The target is an HTH lysR-type domain-containing protein from Alphaproteobacteria, possibly just one domain of it.

Target sequence: MQIRHLSFFVTLAQEKHFGRAARACGVSQPTLSSAIQKLEKDLDAQLIERGQSFRGLTTDGIKVLAWGKRILDNYDLLRADLRVTCSDRKVRQRSGIQSGPLSQDHVKSPEL

Starting nanobody, numbered sequentially along the chain: EVQLVESGGGLVQAGGSLRLSCVASGIGANLDLMAWYRQPPGNERDWVATIYDGIIAYADSVKGRFTVSRDNAKNTLYLQMNSLEPEDTATYYCWDTNKNIWGQGTLVTVSS

Backbone model:
């Protein structure tokens, strides 16, 4: 399972539209769709309701969204920590991790 | 900025019921993607339920006993907890998943 595929799925859930999500992720719509299918295969679960357009998430999709957001937030925290201590890499920050006081109130011990 | 405040926690006998509230306030507050989590004493935060676009997914341990609802006019998320058991003892948090904002929590203690 790739972190990138999980990020694409979370973006799709937020945009509620394949075309907009693909644009937000900086990929083609076929690339986005293939990544979601690979994520579904890796997790052995259907995450998206079937249809020609985005029709929402399955119950399993909602579970994966809930866990996925925690995983991605912690991944962003890791990358931010390494960027502060290692100046040789350029890393785009996710807006939710760097901008809020929530990180001080957040659960400190993520179980991955 | 968005803030979340949980309330309704307390001491209850096994088999009893409680209703928790989470009020979302501030510019941009909404209930589009919200979750309930709980942190048992000495443990990590566990997922309880997520509401996505009006569809709700529950953890297996609470399914059938807990019910999520919302009042969008009041920007309030609810967790109705029935048939409470001592293992339900925890601090309960609401989480705005899109904004990665947590409330301060409300303690629920279930005595045997």
């Amino acid at each position: 399972m790739q972190i990138r595929h999980l990020s694409f799925f979370v973006t799709l859930a937020q945009e509620k539209h394949f075309g907009r999500a693909a644009r937000a992720c900086g990929v083609s719509q076929p690339t986005l769709s293939s990544a979601i299918q690979k994520l579904e295969k890796d997790l052995d679960a259907q995450l998206i309701e079937r249809g020609q357009s985005f029709r929402g998430l399955t119950t399993d999709g909602i579970k994966v969204l809930a866990w996925g957001k925690r995983i991605l937030d912690n991944y962003d925290l890791l990358r931010a920590d390494l960027r502060v201590t290692c100046s040789d890499r350029k890393v785009r920050q996710r807006s939710g991790i760097q901008s809020g006081p929530l990180s001080q109130d957040h659960v400190k011990s993520p179980e991955l | 900025e968005v803030q979340l405040v949980e309330s309704g926690g307390g001491l209850v006998q096994a088999g009893g019921s409680l209703r928790l509230s989470c009020v979302a306030s501030g510019i941009g507050a909404n209930l589009d993607l919200m979750a309930w989590y709980r942190q048992p004493p000495g443990n990590e935060r566990d997922w309880v339920a997520t509401i996505y676009d009006g569809i709700i997914a529950y953890a297996d341990s609470v399914k059938g006993r807990f019910t999520v609802s919302r009042d969008n006019a009041k920007n309030t998320l609810y967790l109705q907890m029935n048939s409470l058991e001592p293992e339900d003892t925890a601090t309960y948090y609401c989480w705005d998943t899109n904004k990665n904002i947590w409330g301060q929590g409300t303690l629920v203690t279930v005595s045997s």

Every structure and binding verdict here comes from prediction, and none has been measured.

Is Leu33→Tyr + Asp53→Ala + Trp95→Tyr neutral for binding, given that the binder's Leu33 (CDR1) rests on the target's Leu65, Asp53 (CDR2) forms a salt bridge with Lys16, and Trp95 (CDR3) lies against Lys69 and Arg70?

No, it is predicted to be beneficial, and this candidate becomes the best design so far. The binder shifts: Tyr33 lies against the target's Lys16, Tyr95 hydrogen-bonds to Lys69, and Ala53 has no lasting contact. The binder's Tyr37 and Thr97 lose some packing, while its Asp46 pairs with the target's Arg70 and its Asn98 bonds to Lys16. These new polar links may outweigh the lost bridge.

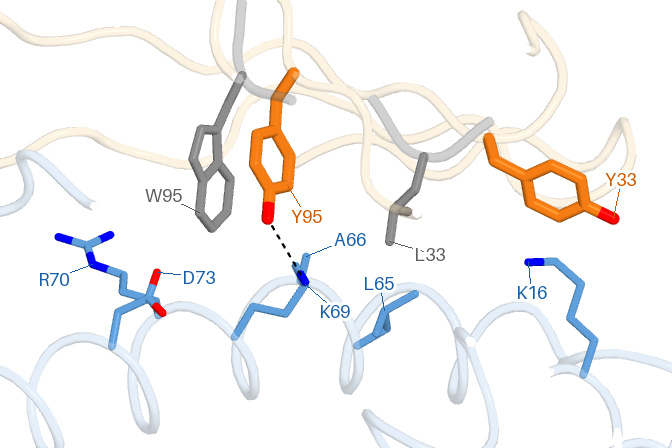
Trp95→Tyr and Leu33→Tyr (old side chains gray, new orange) near the target's Lys16, Leu65, Lys69 and Arg70 (blue). These views use one predicted model apiece and draw its polar contacts as dashes; the description keeps to bonds found in a majority of the models.

Is it correct to say that Tyr33→Phe + Ile55→Leu + Tyr95→Trp outperforms the best design so far, where these residues meet the target's Lys16, Ile62 and Lys69 respectively?

Incorrect; it is predicted to underperform badly, with no reliable placement on the target. Both tyrosine hydroxyls disappear, possibly costing the bond to Lys69, but such conservative mutations do not readily explain so large a drop.

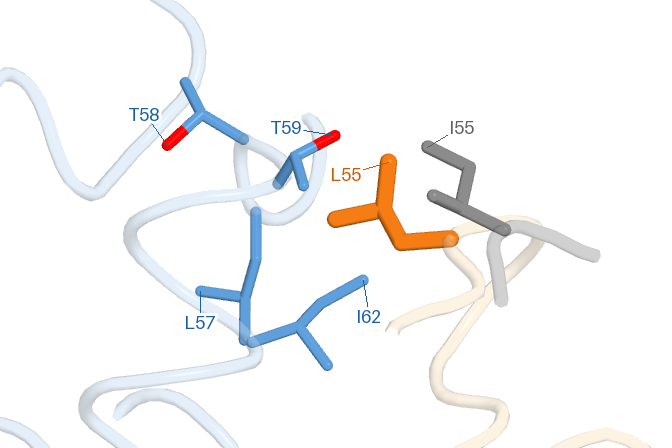
Ile55→Leu, overlaid on the earlier pose, near the target's Thr58 and Ile62.

Does Tyr33→Phe + Tyr95→Trp + Thr97→Ile hold on more tightly, when the tyrosines touch the target's Lys16 and Lys69 and the binder's Thr97 (CDR3) makes a backbone hydrogen bond to Gln14?

Seemingly not; its predicted grip loosens sharply, and no convincing complex forms. Three hydroxyls give way to greasier groups, which may suit this polar patch poorly.

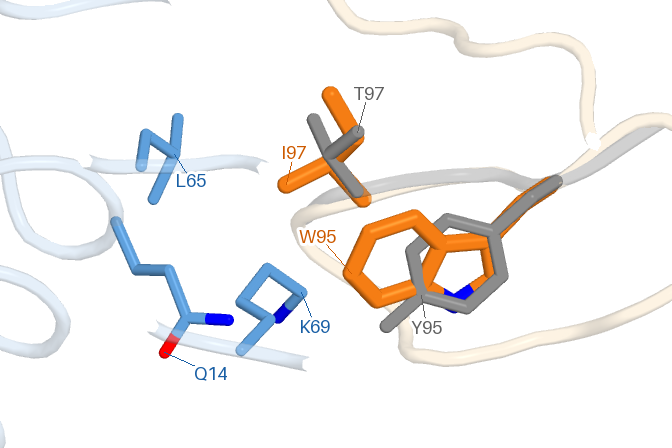
Tyr95→Trp and Thr97→Ile, overlaid on the earlier pose, near the target's Gln14 and Lys69.

After Ala57→Trp + Tyr58→Gly in CDR2, where Ala57 sits against the target's Ile62 and Tyr58 grazes Lys63, is binding more or less avid?

Much less avid, the prediction suggests, and the binder's position becomes uncertain. Tryptophan may not fit where a methyl group met Ile62, and glycine may slacken the binder's strand.

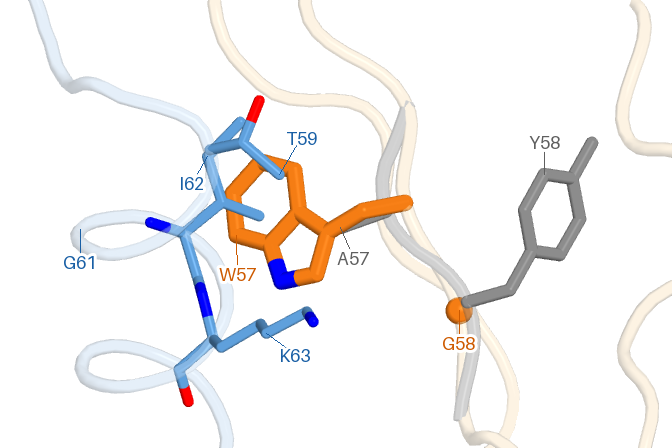
Ala57→Trp and Tyr58→Gly, overlaid on the earlier pose, near the target's Ile62 and Lys63.

Is Ala53→Asn + Tyr95→Trp + Asn98→Asp a neutral change, with Ala53 making no regular contact and Tyr95 and Asn98 (CDR3) hydrogen-bonded to the target's Lys69 and Lys16?

Yes, about neutral as modelled, so it is not kept. In a shifted pose, Asp98 forms a salt bridge with the target's Lys16, Trp95 touches Lys69 without bonding, and Asn53 stays unengaged. The binder's Tyr37 also bonds to the backbone of the target's Ala66, and its Trp102 meets Lys69. Gains and losses may cancel.

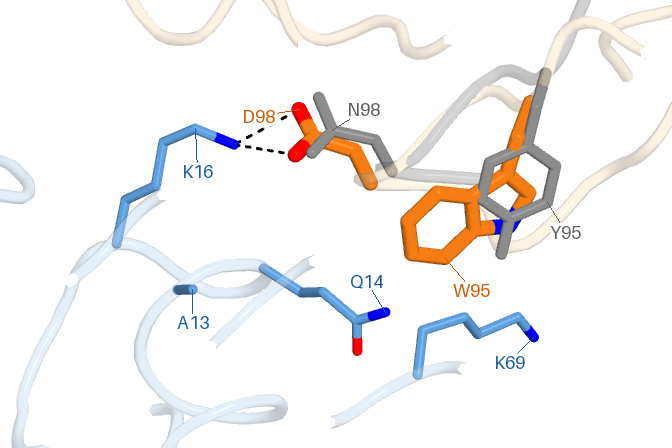
Asn98→Asp and Tyr95→Trp near the target's Lys16 and Lys69.

The binder's Tyr52 (CDR2) hydrogen-bonds to the backbone of the target's Ala13 and nestles among Ala13, Leu57, Ile62 and Leu65, while Ala57 touches Ile62 and Thr97 bonds to Gln14. Is it correct that Tyr52→Val + Ala57→Gly + Thr97→Ile outperforms the best design so far?

Incorrect; it falls far behind in the prediction, without a dependable pose. Valine and glycine probably leave the hydrophobic patch underfilled, and valine cannot replace the tyrosine's hydrogen bond.

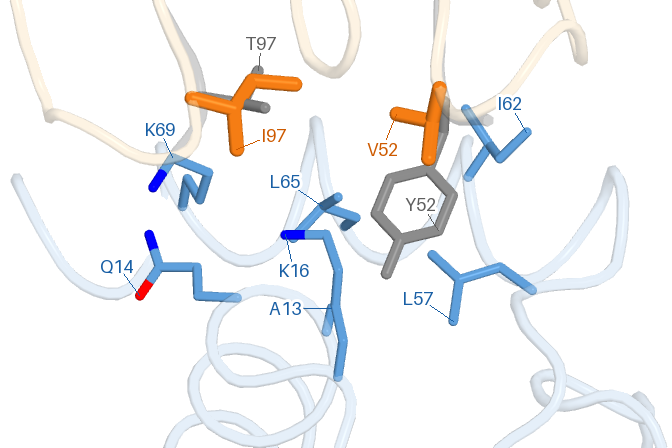
Tyr52→Val and Thr97→Ile, overlaid on the earlier pose, near the target's Ala13, Gln14, Leu57 and Ile62.

Does Tyr33→Phe + Asn100→Asp grip more tightly, given that Tyr33 leans on the target's Lys16 and Asn100 (CDR3) has no persistent partner?

Seemingly not; the modelled grip is far weaker, and the docking is unresolved. The old contacts offer little explanation, and either mutation could be responsible.

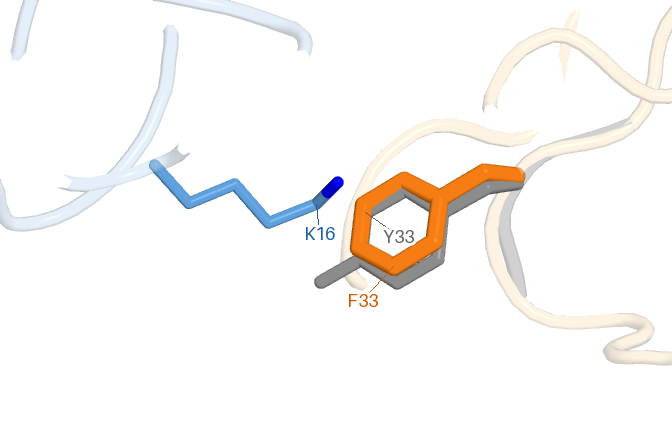
Tyr33→Phe, overlaid on the earlier pose, beside the target's Lys16.

After Tyr52→His + Tyr95→Val, replacing the rings that bond to the target's Ala13 and Lys69, does the binder bind more or less avidly?

Far less avidly, by prediction, with no credible binding mode. Histidine is shorter and more polar than tyrosine, so it may neither reach Ala13 nor suit the surrounding hydrophobic residues. Valine also gives up the bond to Lys69.

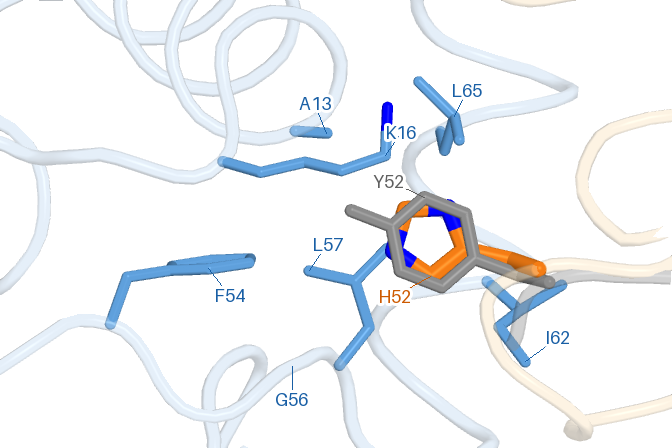
Tyr52→His, overlaid on the earlier pose, near the target's Ala13, Leu57, Ile62 and Leu65.

Is Tyr33→Phe + Ile55→Leu + Asn98→Asp neutral, where Tyr33 and Asn98 both engage the target's Lys16 and Ile55 (CDR2) touches Ile62?

No, it is computed to be beneficial, and all three mutations are carried forward. Phe33 and Leu55 keep the same partners, while Asp98 turns a hydrogen bond to Lys16 into a salt bridge. That charge pairing is a plausible reason, though it is not tested alone. Phe33 and Leu55, both seen in poor candidates, are evidently acceptable in this combination.

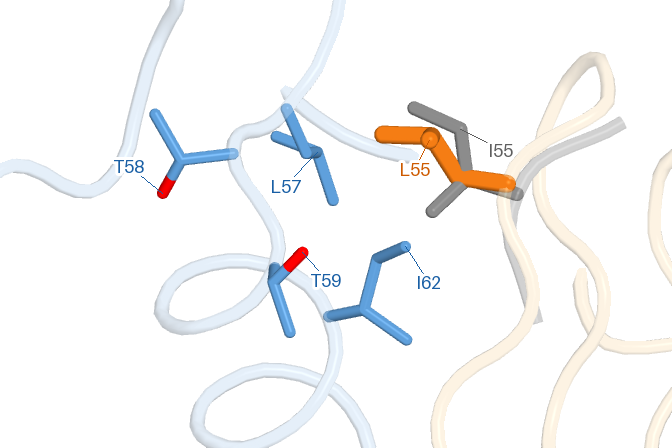
Ile55→Leu near the target's Leu57, Thr58 and Ile62.

Is it correct that Tyr52→Trp + Asn100→Ile outperforms the best design so far, in which Tyr52 bonds to the target's Ala13 within the hydrophobic patch and Asn100 now bonds to Gln14?

Incorrect; predicted binding is much poorer, and no trustworthy pose emerges. Tryptophan may be too wide for the tyrosine's niche, and isoleucine's side chain cannot hydrogen-bond.

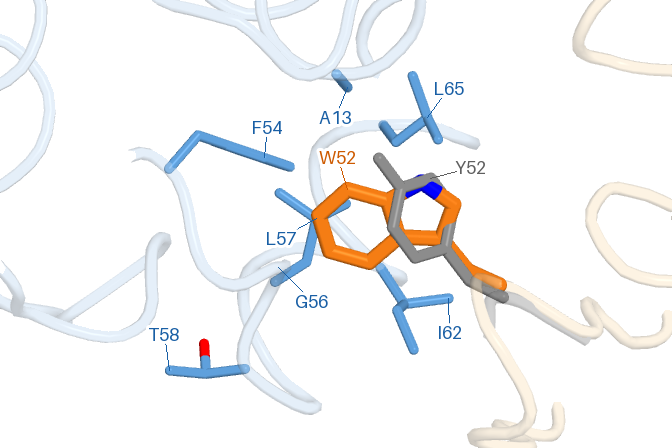
Tyr52→Trp, overlaid on the earlier pose, near the target's Ala13, Leu57, Ile62 and Leu65.

Does Phe33→Asp + Thr97→Asn hold on more tightly, when Phe33 lies along the target's Lys16 and Thr97 has a backbone bond to Gln14?

Seemingly not; its computed grip loosens greatly. Asp33 does form a salt bridge with the target's Lys16, and Asn97 bonds to Lys69, but the binder moves and both its Thr97 and Asn100 links to Gln14 are gone. With Asp98 already there, the lysine may be better served by a ring along its hydrocarbon stem than by a second acid.

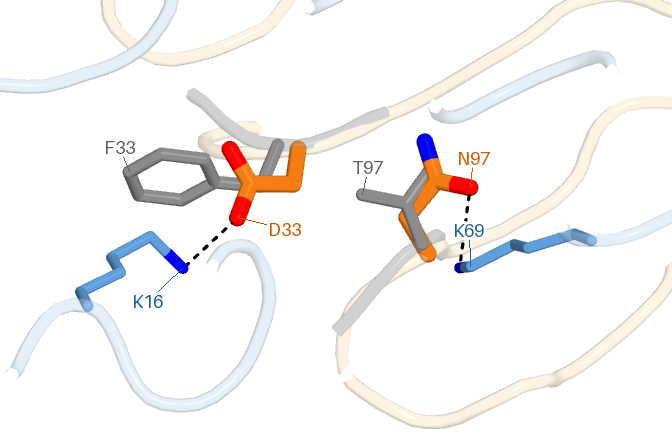
Thr97→Asn and Phe33→Asp near the target's Lys16 and Lys69.

After Phe33→Tyr + Tyr95→Gln, where Phe33 touches the target's Lys16 and Tyr95 both touches and bonds to Lys69, is binding more or less avid?

More avid, the model suggests, making this the best design so far. Tyr33 stays on Lys16, while Gln95 only brushes Lys69. In the adjusted pose, the binder's Thr97 and Asn100 bond to that lysine, so a slimmer residue at 95 may let CDR3 settle differently. The restored hydroxyl at 33 could also contribute.

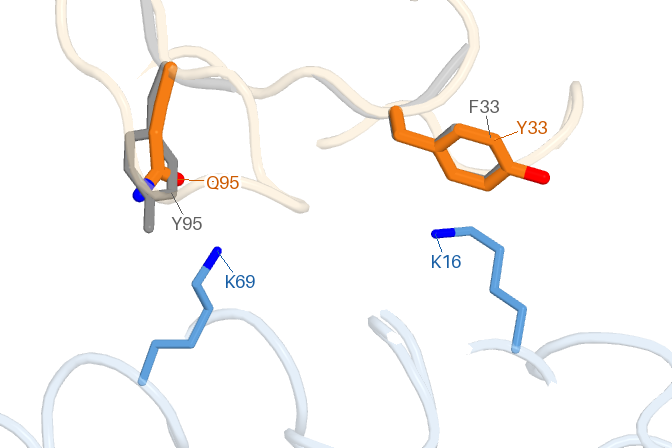
Tyr95→Gln and Phe33→Tyr near the target's Lys16 and Lys69.

Is Tyr58→Trp + Thr97→Ser + Asn100→Trp neutral, given that Tyr58 skims the target's Lys63, Thr97 makes backbone bonds with Gln14 and Lys69, and Asn100 bonds to Lys69?

No, it is predicted to be strongly detrimental, leaving the pose in doubt. A bulky ring at 100 could disrupt the polar links around Lys69, though the other mutations may share the blame.

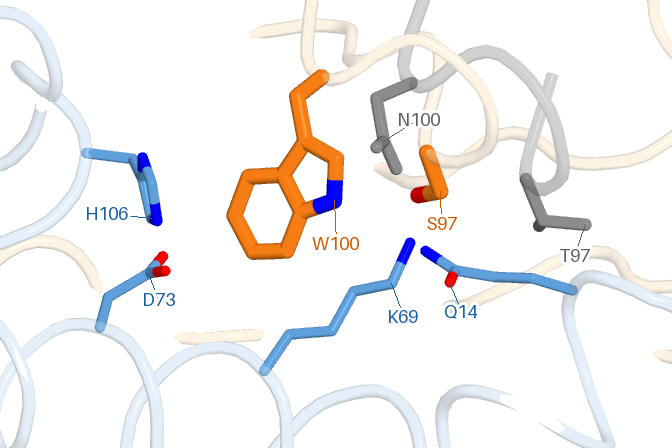
Asn100→Trp and Thr97→Ser near the target's Gln14, Lys69 and Asp73.

Is it correct that Tyr33→Pro + Thr50→Gly + Asp98→Glu outperforms the best design so far, where Tyr33 and Asp98 engage the target's Lys16 and Thr50 (CDR2) touches Ile62?

Incorrect; it is expected to do far worse, and finds no settled position. Glutamate keeps the charge, but proline and glycine remove packing surface and may distort the binder's backbone.

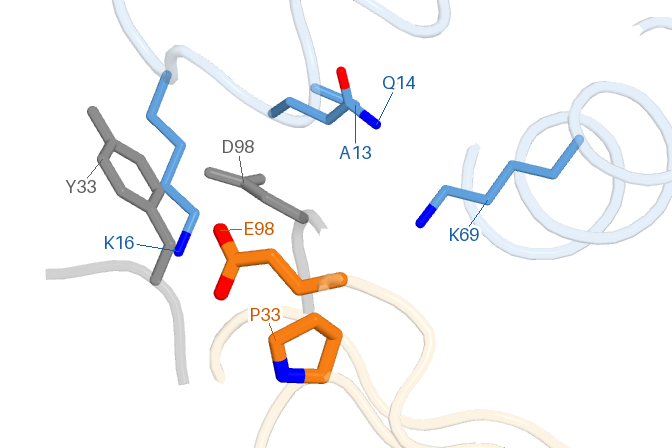
Asp98→Glu and Tyr33→Pro near the target's Gln14 and Lys16.

Does Tyr33→Arg + Leu55→Asn + Asn100→Lys grip more tightly, when Tyr33 meets the target's Lys16, Leu55 covers Thr58 and Ile62, and Asn100 bonds to Lys69?

Seemingly not; the predicted hold weakens drastically, with no clear docking. The new positive charges would face target lysines and probably repel them, while asparagine is a poor partner for Ile62.

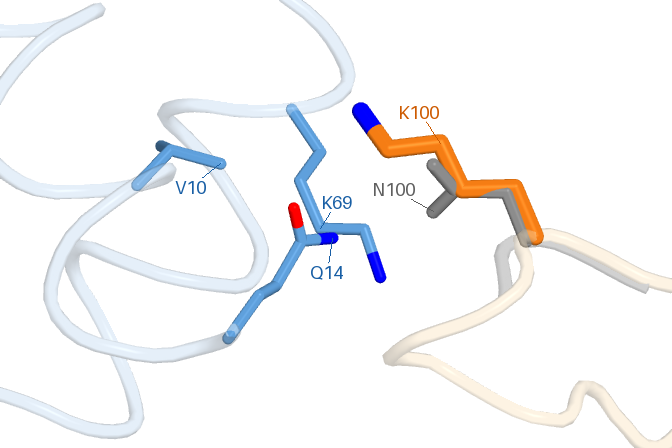
Asn100→Lys, overlaid on the earlier pose, near the target's Gln14 and Lys69.

After Tyr33→Arg + Leu55→Ile + Tyr58→Glu, whose original residues touch the target's Lys16, Thr58 with Ile62, and (faintly) Lys63, is binding more or less avid?

Much less avid as computed, and the complex is poorly defined. Isoleucine at 55 served in earlier designs, so suspicion falls on arginine beside Lys16 or the loss of the ring at 58.

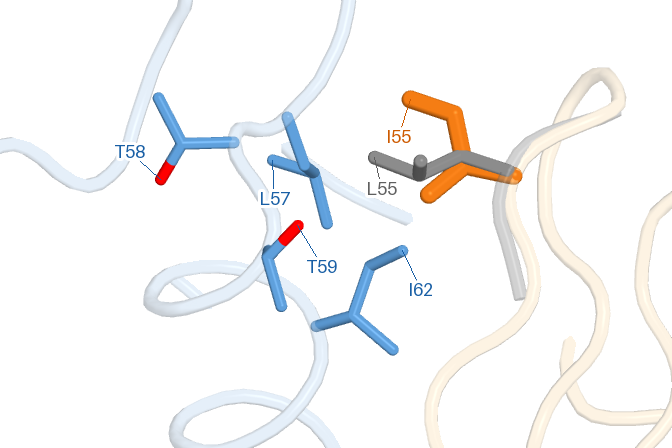
Leu55→Ile, overlaid on the earlier pose, near the target's Thr58 and Ile62.

Is Thr50→Asn + Tyr52→Phe + Asp98→Asn neutral, with Thr50 against the target's Ile62, Tyr52 bonded to Ala13 and Asp98 paired with Lys16?

No, it is modelled as highly detrimental, with no reliable arrangement. Phenylalanine lacks the hydroxyl for Ala13, the salt bridge becomes impossible, and Ile62 gets a more polar neighbor. Any of these could matter.

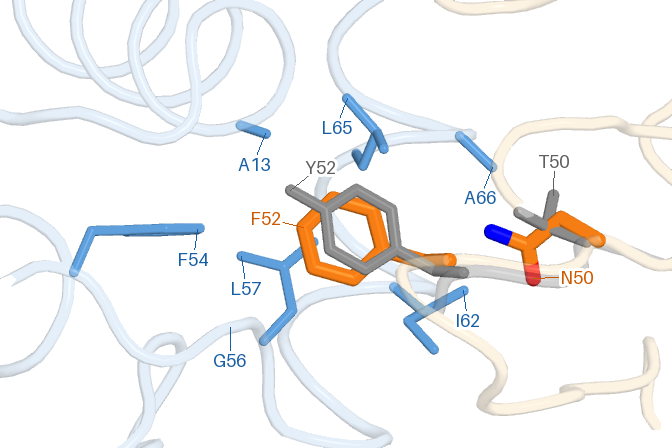
Tyr52→Phe and Thr50→Asn, overlaid on the earlier pose, near the target's Ala13, Ile62 and Leu65.

Is it correct that Tyr58→Lys + Asn100→Val outperforms the best design so far, in which Tyr58 grazes the target's Lys63 and Asn100 bonds to Lys69?

Incorrect; it underperforms in the prediction. Lys58 remains at the fringe of Lys63, Val100 has no lasting partner, and the binder's Thr97 loses its bond to the target's Gln14. The thinner polar network is a likely cause, perhaps with some repulsion between the lysines.

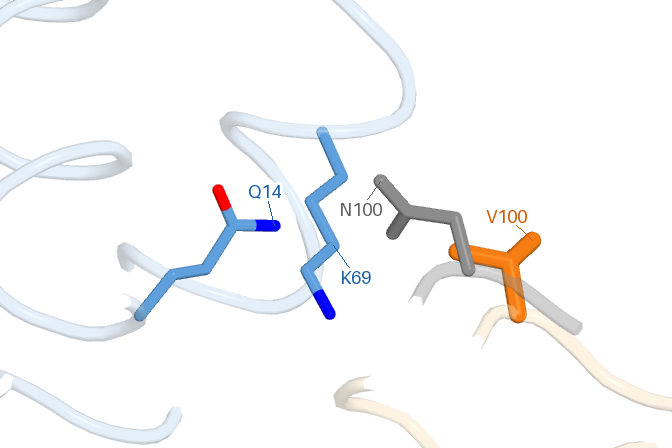
Asn100→Val near the target's Gln14 and Lys69.

Does Tyr52→Arg + Leu55→Val hold on more tightly, when Tyr52 sits among the target's Ala13, Leu57, Ile62 and Leu65 and Leu55 rests on Thr58 and Ile62?

Seemingly not; its expected grip is far looser, and no convincing pose appears. Arginine would put a charge into a hydrophobic niche, and valine has less reach than leucine.

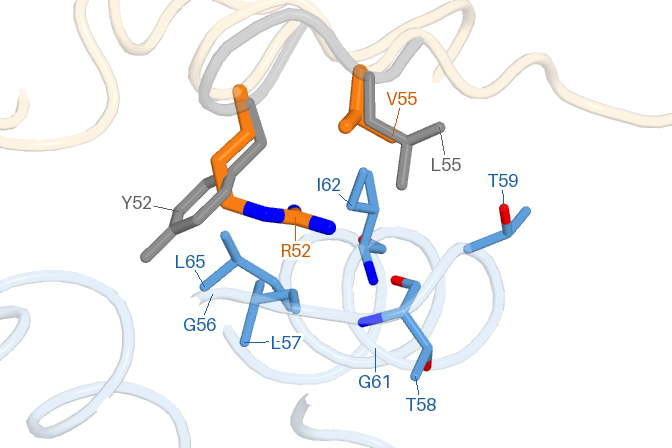
Tyr52→Arg and Leu55→Val, overlaid on the earlier pose, near the target's Leu57, Thr58, Ile62 and Leu65.

The best design overall carries Leu33→Tyr + Asp53→Ala + Ile55→Leu + Trp95→Gln + Asn98→Asp. It is predicted to bind far better than the start, with moderate confidence in its interface.

Final sequence: EVQLVESGGGLVQAGGSLRLSCVASGIGANLDYMAWYRQPPGNERDWVATIYAGLIAYADSVKGRFTVSRDNAKNTLYLQMNSLEPEDTATYYCQDTDKNIWGQGTLVTVSS

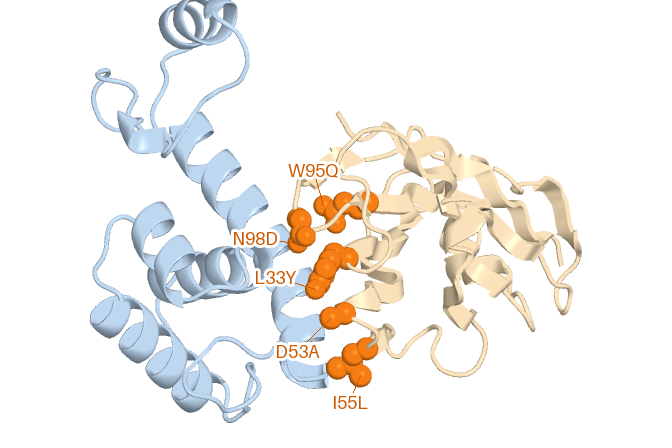
The final complex, with the target pale blue, the binder pale orange and side chains that differ from the start as orange spheres.

So what does this target want from a binder? The predictions favor close packing on the hydrophobic patch around its Ile62, using the binder's Tyr52, Thr50, a small Ala57 and leucine or isoleucine at 55. Every candidate that replaces Tyr52 fares far worse, though always alongside other mutations.

Around that patch, they favor partners for the target's positive charges. Its Lys16 takes an aromatic ring at binder position 33 and aspartate at 98. Its Gln14 and Lys69 take hydrogen bonds from the binder's Thr97 and Asn100, and position 95 needs no ring. In the framework, the binder's Glu44, Asp46 and Arg45 backbone hold the target's Arg70, while Trp47 covers Lys63 and Ala66.

The predictions disfavor combinations that put positive charges opposite the target's lysines, greasy residues at binder positions 97 or 100, or glycines in CDR2. An extra salt bridge does not guarantee a predicted gain when packing and hydrogen bonds are lost with it.